Student: A tyrosine sits on a strand in this site, among hydrophobic and polar neighbors. The target is an NBR1-Ig-like domain-containing protein from Thermomonosporaceae: MRASNPPAAPPRHRGDAATFIADITLPDCTRVGTGKTVTKVWRLKNSGKVPWEGYSLRRIDVPQRADQCQTISDVPIDDTRPGKMVDIRTDITTPRKPGLCYVRFKMVDASGKVAFPGSRPVNFQIIVQ

The starting binder is a nanobody, numbered sequentially: DVQLVESGGGLVQAGGSLGLSCAASGTLFRILKMGWYRQAPGKQREMVATSIVKDVLLYADSAKGRFTISRDNAKNTVYLQMNSLKPEDTAVYYCNYLDIDPGGDPHEYWGQGTQVTVSS

Predicted structure:
Amino acid sequence: MRASNPPAAPPRHRGDAATFIADITLPDCTRVGTGKTVTKVWRLKNSGKVPWEGYSLRRIDVPQRADQCQTISDVPIDDTRPGKMVDIRTDITTPRKPGLCYVRFKMVDASGKVAFPGSRPVNFQIIVQ
Amino acid sequence: DVQLVESGGGLVQAGGSLGLSCAASGTLFRILKMGWYRQAPGKQREMVATSIVKDVLLYADSAKGRFTISRDNAKNTVYLQMNSLKPEDTAVYYCNYLDIDPGGDPHEYWGQGTQVTVSS
């Protein structure tokens, strides 16, 4: 049997769930110039039963070295009722040297705890040149 | 678990050519980039050429027009063809892979390096 992903850890809050819908801007491998600031927008759905209040996407690729794409550490998520979609927006500033930025975020609740420890991180992947 | 092994380094006369290869052993999942870096004595390690997914190729200014990166995805192998070599190209050359595992976590691998010496 080929290796498979282990079962996902449960959400921190019973009945909480998130579904990734789309990269609204900056799909994977988008080319962006050096030293530019561009806006990333992700669309997610609250697919569970828990309202999202005070949630954020927290960057887990830290510390942010000067040669990496820069972001704020916690990207706020607008309050989102179960069944509703939300667009989550942050600015990305590219470094001065060409390369690849692959940066990951985990959703955290209002207390700063990871809401979905078993899920894949939300990310962006851009080519700086 | 993953090991990168460079080969093809050596001594070459200025104006000559040399081909480097880097093969990976072990299990890789989703390789986002395969690249070549070099470090000359007393200098910082610098990117020479990088092959990124979607056929994107990046070259340092010092390498453009002289060096060609290519890869064989079936063998998880990356190559660097170096032409018109100059004494300034003398360095230890390292290969570097960035792989994303099934959980979305990045893993960066480096080879041990291969010496390239260009005599005048």

Tutor: That tyrosine is target Y102. Every structure and binding outcome here is computed, not measured. Each design makes swaps in the parent, the best binder so far.

Student: Binder L32, in CDR1, rests on target L100, Y102 and Q125, while CDR3's L98 grazes target L100. What would you expect from L32->I with L98->A?

Tutor: Probably much weaker binding, with no reliable pose. Altered hydrophobic packing may be responsible, but neither swap can be singled out.

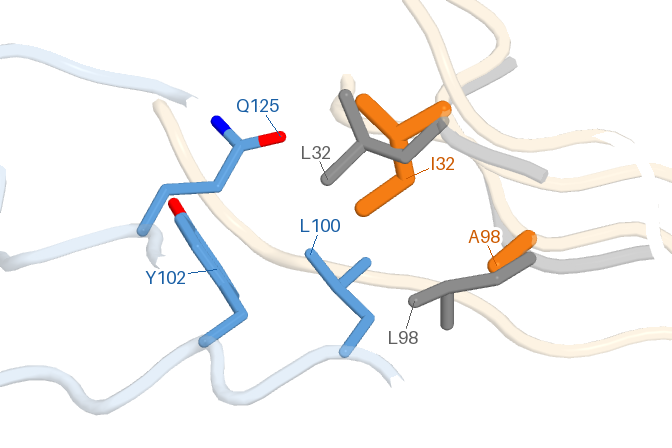
L32->I and L98->A near target L100, Y102 and Q125, with old side chains gray, new ones orange and target residues blue. Throughout, dashed lines are the polar contacts of just the one model drawn; the text goes by what most predictions agree on, which may be fewer bonds.

Student: CDR2's V56 lies against target I127. What happens with V56->E?

Tutor: Binding probably deteriorates sharply, and no convincing pose emerges. A charge likely suits that hydrophobic neighbor poorly.

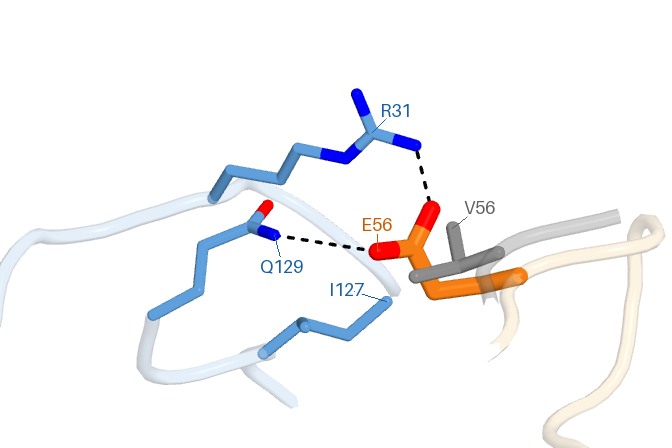
V56->E near target R31, I127 and Q129.

Student: CDR2's V53 brushes target C29, Q125 and I127. Is V53->M predicted to bind better?

Tutor: No, predicted worse, with an uncertain pose. Perhaps the longer side chain disturbs the loop's fit.

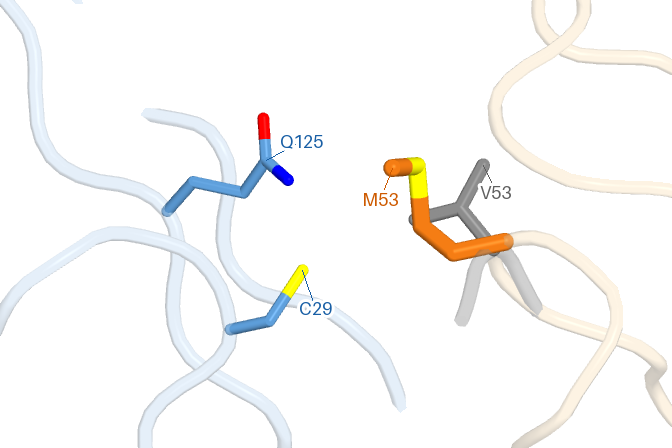
V53->M near target C29 and Q125.

Student: CDR2's L58 covers target P98, G99 and Q129. Is L58->R beneficial, detrimental or neutral?

Tutor: Strongly detrimental in the prediction, leaving no dependable pose. Proline and glycine presumably favor a nonpolar cover.

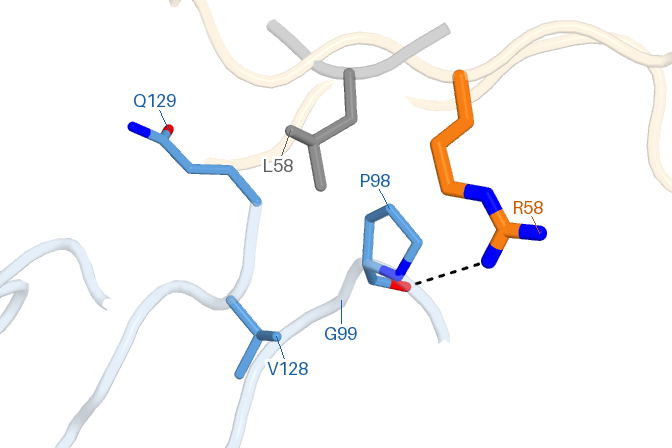
L58->R near target P98, G99 and Q129.

Student: CDR3's G103 hardly reaches target R120 and P121. What should G103->L do?

Tutor: Probably nothing, so the parent stays. Leucine also only skims those residues, apparently adding little packing.

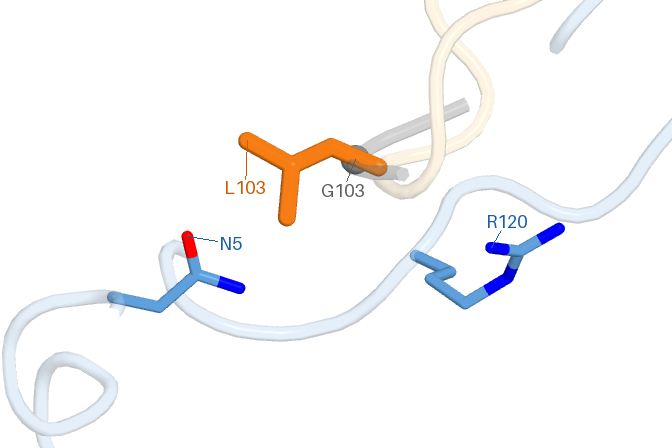
G103->L near target N5 and R120.

Student: CDR1's R30 hydrogen-bonds to target Q125. How does binding respond to R30->L?

Tutor: It probably deteriorates. Leucine's side chain cannot make that bond and finds no lasting contact, which may explain the decline.

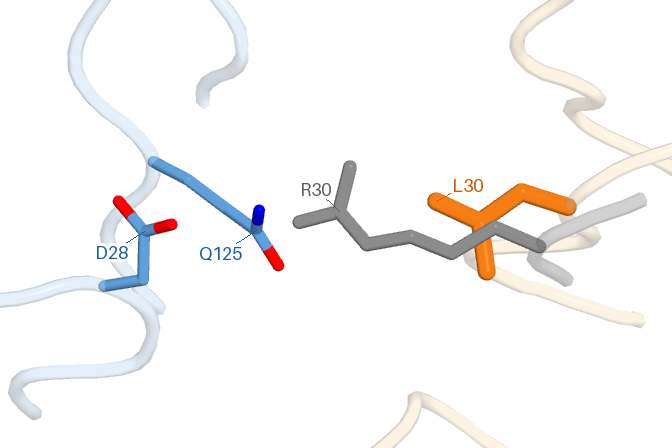
R30->L near target D28 and Q125.

Student: CDR3's G104 makes a backbone hydrogen bond to target Y102. Does G104->L give a better binder?

Tutor: Yes, predicted better, and it becomes the parent. Leucine keeps the bond and settles against target R120 and P121. That added packing seems to outweigh the loss of binder R30's bond to Q125.

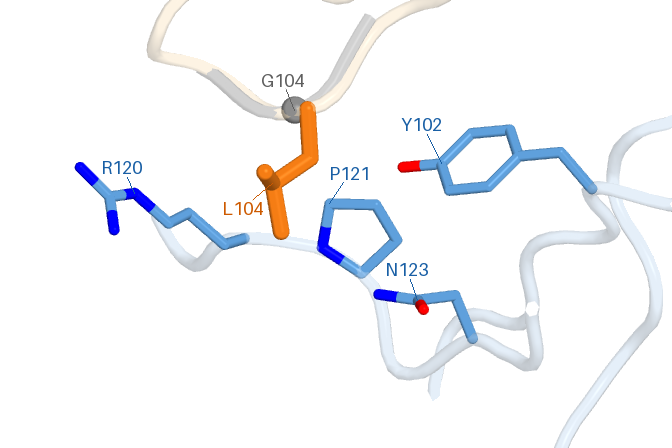
G104->L near target Y102, R120 and P121.

Student: CDR3's I100 leans on target Y102. Which label fits I100->L?

Tutor: Detrimental, as modelled. Leucine still meets the ring, so the contacts don't explain it.

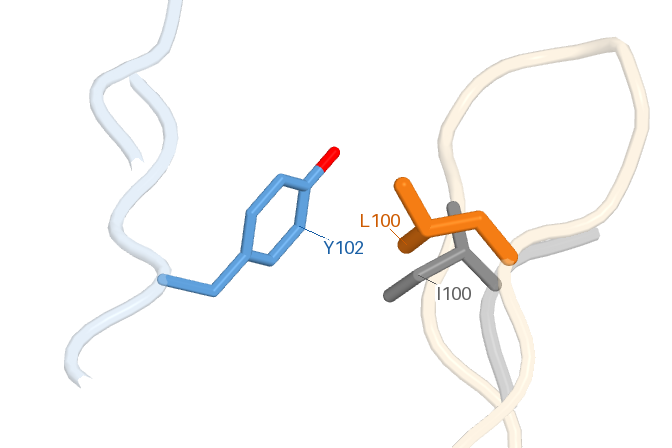
I100->L beside target Y102.

Student: Binder L58 now covers target P98 and G99. What do you expect from L58->E?

Tutor: Probably far weaker binding, without a trustworthy pose. Both charges fare badly here, suggesting a need for nonpolar contact.

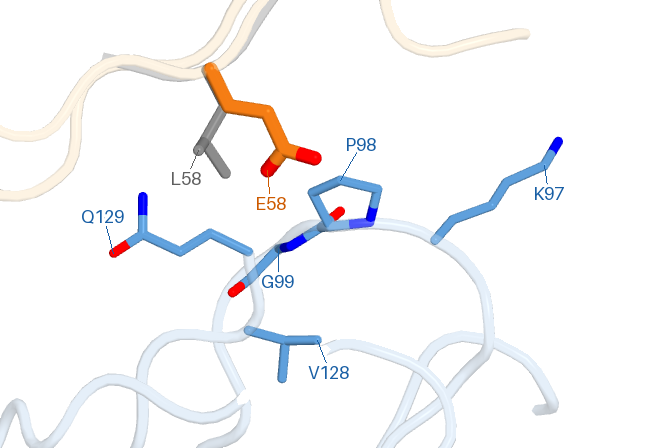
L58->E, laid onto the parent's pose, near target K97, P98 and G99.

Student: CDR3's P106 sits against target Y102 and R104. What happens with P106->T?

Tutor: Binding probably falls steeply. Threonine keeps Y102 but loses R104, and binder L32 leaves target Q125. Proline's rigid ring may hold the loop in shape.

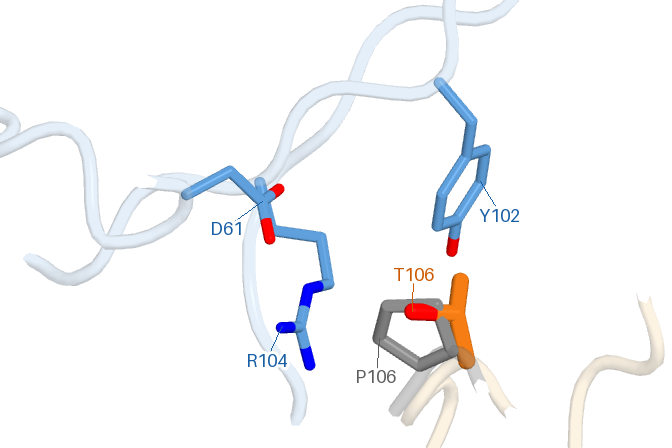
P106->T near target Y102 and R104.

Student: Binder V53 skims target C29, Q125 and I127, and binder I100 meets Y102. Is V53->M with I100->V an improvement?

Tutor: No, predicted much worse. Methionine presses on C29 and I127, but valine loses Y102 and only grazes Q125. Binder L32, K54 and L58 lose target Q125, C29 and G99 respectively. The disruption seems widespread, and either swap could contribute.

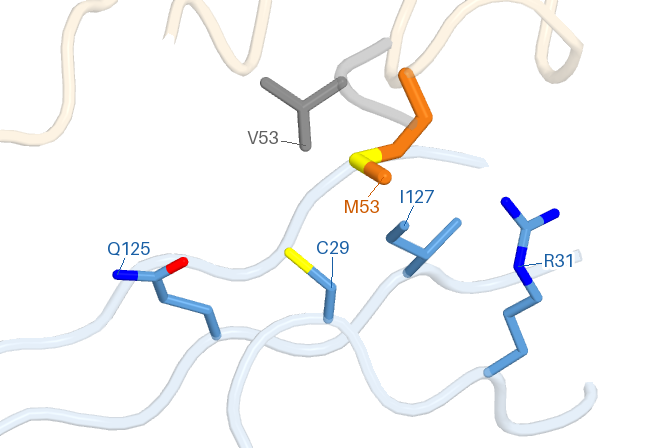
V53->M near target C29, Q125 and I127.

Student: Binder L104 bonds to target Y102 through its backbone and rests on R120 and P121. How would you label L104->I?

Tutor: Very detrimental in the model, with no credible pose. Branching next to the backbone may strain a turn that accepts glycine or leucine.

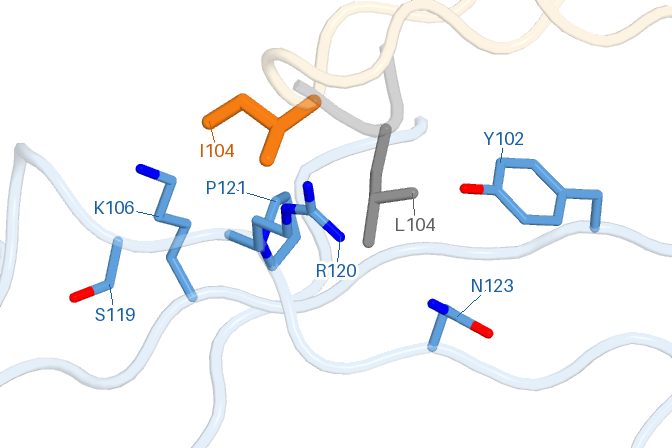
L104->I near target Y102, R120 and P121.

Student: Binder R30 now has no stable contact, and G103 grazes target R120 and P121. What should R30->N with G103->M do?

Tutor: Probably strengthen binding, making this the parent. Asparagine stays unengaged, while methionine lies against R120. Binder K54 gains a backbone hydrogen bond to target R31, though L58 loses G99. Flexible methionine may suit arginine's long stem, but the credit belongs to the pair.

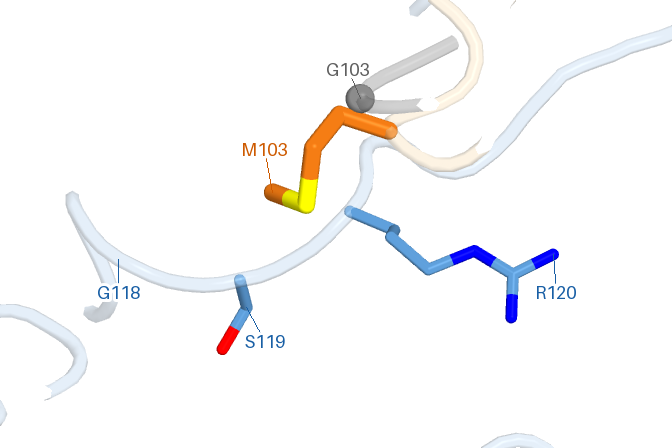
G103->M near target G118, S119 and R120.

Student: CDR2's I52 covers target G99, L100 and I127, and CDR3's D105 forms a salt bridge with target R104. What happens with I52->D plus D105->S?

Tutor: Binding probably deteriorates badly, and the pose is unresolved. Charging a hydrophobic contact and removing a salt bridge could each be costly.

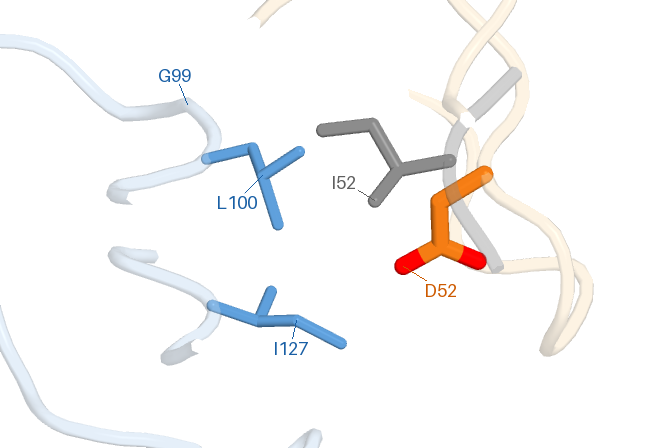
I52->D, laid onto the parent's pose, near target G99, L100 and I127.

Student: Binder L104 still holds target Y102, R120 and P121. Is L104->I better in this parent?

Tutor: No, predicted far worse. Isoleucine keeps those contacts, but binder P102 loses its backbone hydrogen bond to target R120, consistent with a strained loop.

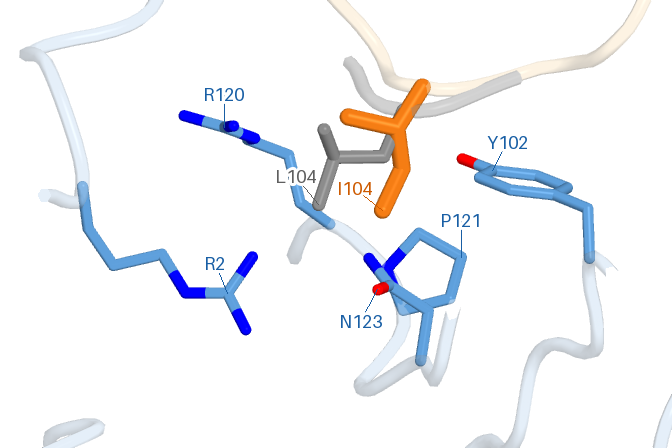
L104->I in the newer parent, near target Y102, R120 and P121.

Student: CDR2's K54 touches target C29 and I127 and bonds to R31, while binder P106 meets target Y102 and R104. Choose a label for K54->P with P106->F.

Tutor: Strongly detrimental, by prediction, with no reliable pose. Adding one proline and removing another could reshape both loops, though their shares are unknown.

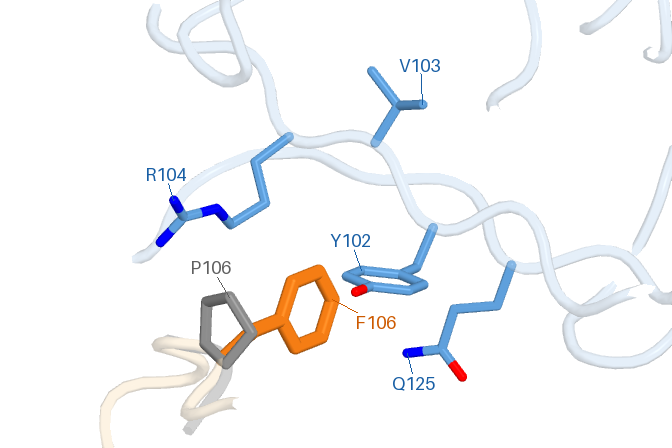
P106->F near target Y102 and R104.

Student: Binder L98 brushes target L100, and binder I100 rests on target Y102. What do you expect from L98->W with I100->E?

Tutor: Probably much weaker binding. Tryptophan just grazes Y102, while glutamate packs against it and adds a hydrogen bond. Binder L32 loses target Q125, and binder P102 loses its bond to R120. The new bond apparently cannot offset a disturbed fit.

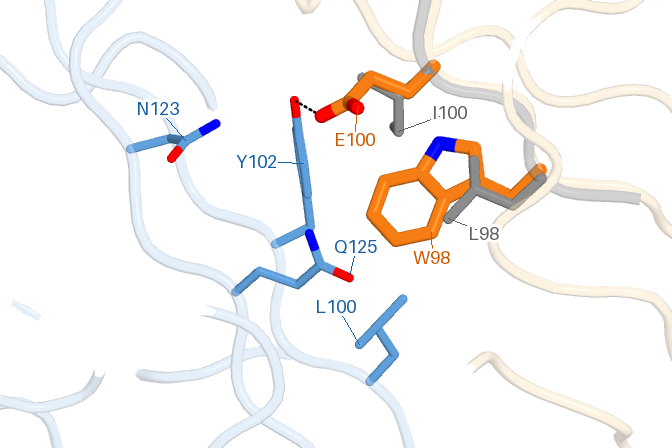
L98->W and I100->E near target L100, Y102 and Q125.

Student: Binder L32 contacts target L100, Y102 and Q125, and I52 covers target G99, L100 and I127. What happens with L32->R plus I52->Y?

Tutor: Binding probably drops sharply. Tyrosine keeps isoleucine's partners, while arginine trades leucine's packing for a salt bridge with target D28 and a hydrogen bond to Q125. Binder K54 loses its bond to R31, and M103 leaves R120. The polar gains seem not to repay these losses.

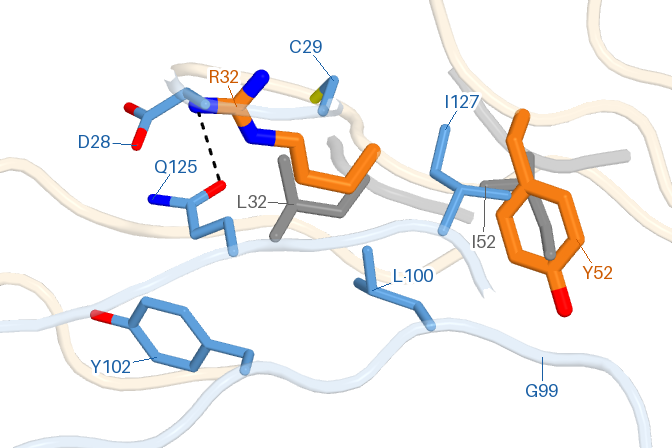
L32->R and I52->Y near target D28, L100, Q125 and I127.

Student: Which design is best overall?

Tutor: The one carrying G104->L, R30->N and G103->M. It is predicted to bind far better than the start, with moderate confidence in its interface: DVQLVESGGGLVQAGGSLGLSCAASGTLFNILKMGWYRQAPGKQREMVATSIVKDVLLYADSAKGRFTISRDNAKNTVYLQMNSLKPEDTAVYYCNYLDIDPMLDPHEYWGQGTQVTVSS

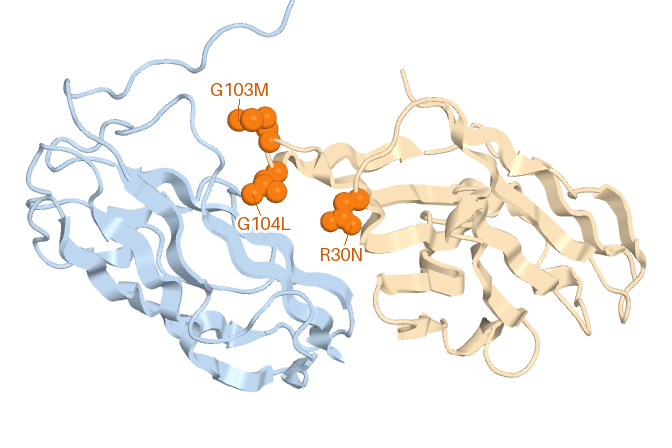
The final complex, with the target pale blue, the binder pale orange and side chains that differ from the start as orange spheres.

Student: So what does this target want from a binder?

Tutor: The predictions favor nonpolar cover over its strands: binder L32 on target L100 and Y102, I52 and V56 on target I127, and L58 on the adjoining loop's P98. Binder V53 and K54 meet target C29, with K54 also bonding to R31.

In CDR3, they favor I100 and P106 against target Y102, and an acidic D105 facing target R104. Binder L104 packs on target R120 and P121, with M103, introduced alongside N30, also on R120. Backbone hydrogen bonds join binder P102 to target R120 and binder L104 to target Y102. Some of these preferences, including those at 32, 52, 54 and 105, rest only on paired swaps.

The predictions disfavor charges at binder 56 and 58, methionine at 53 and replacing P106. Even close substitutes, such as leucine at 100 or isoleucine at 104, are expected to weaken binding, so side-chain shape seems to matter alongside hydrophobicity.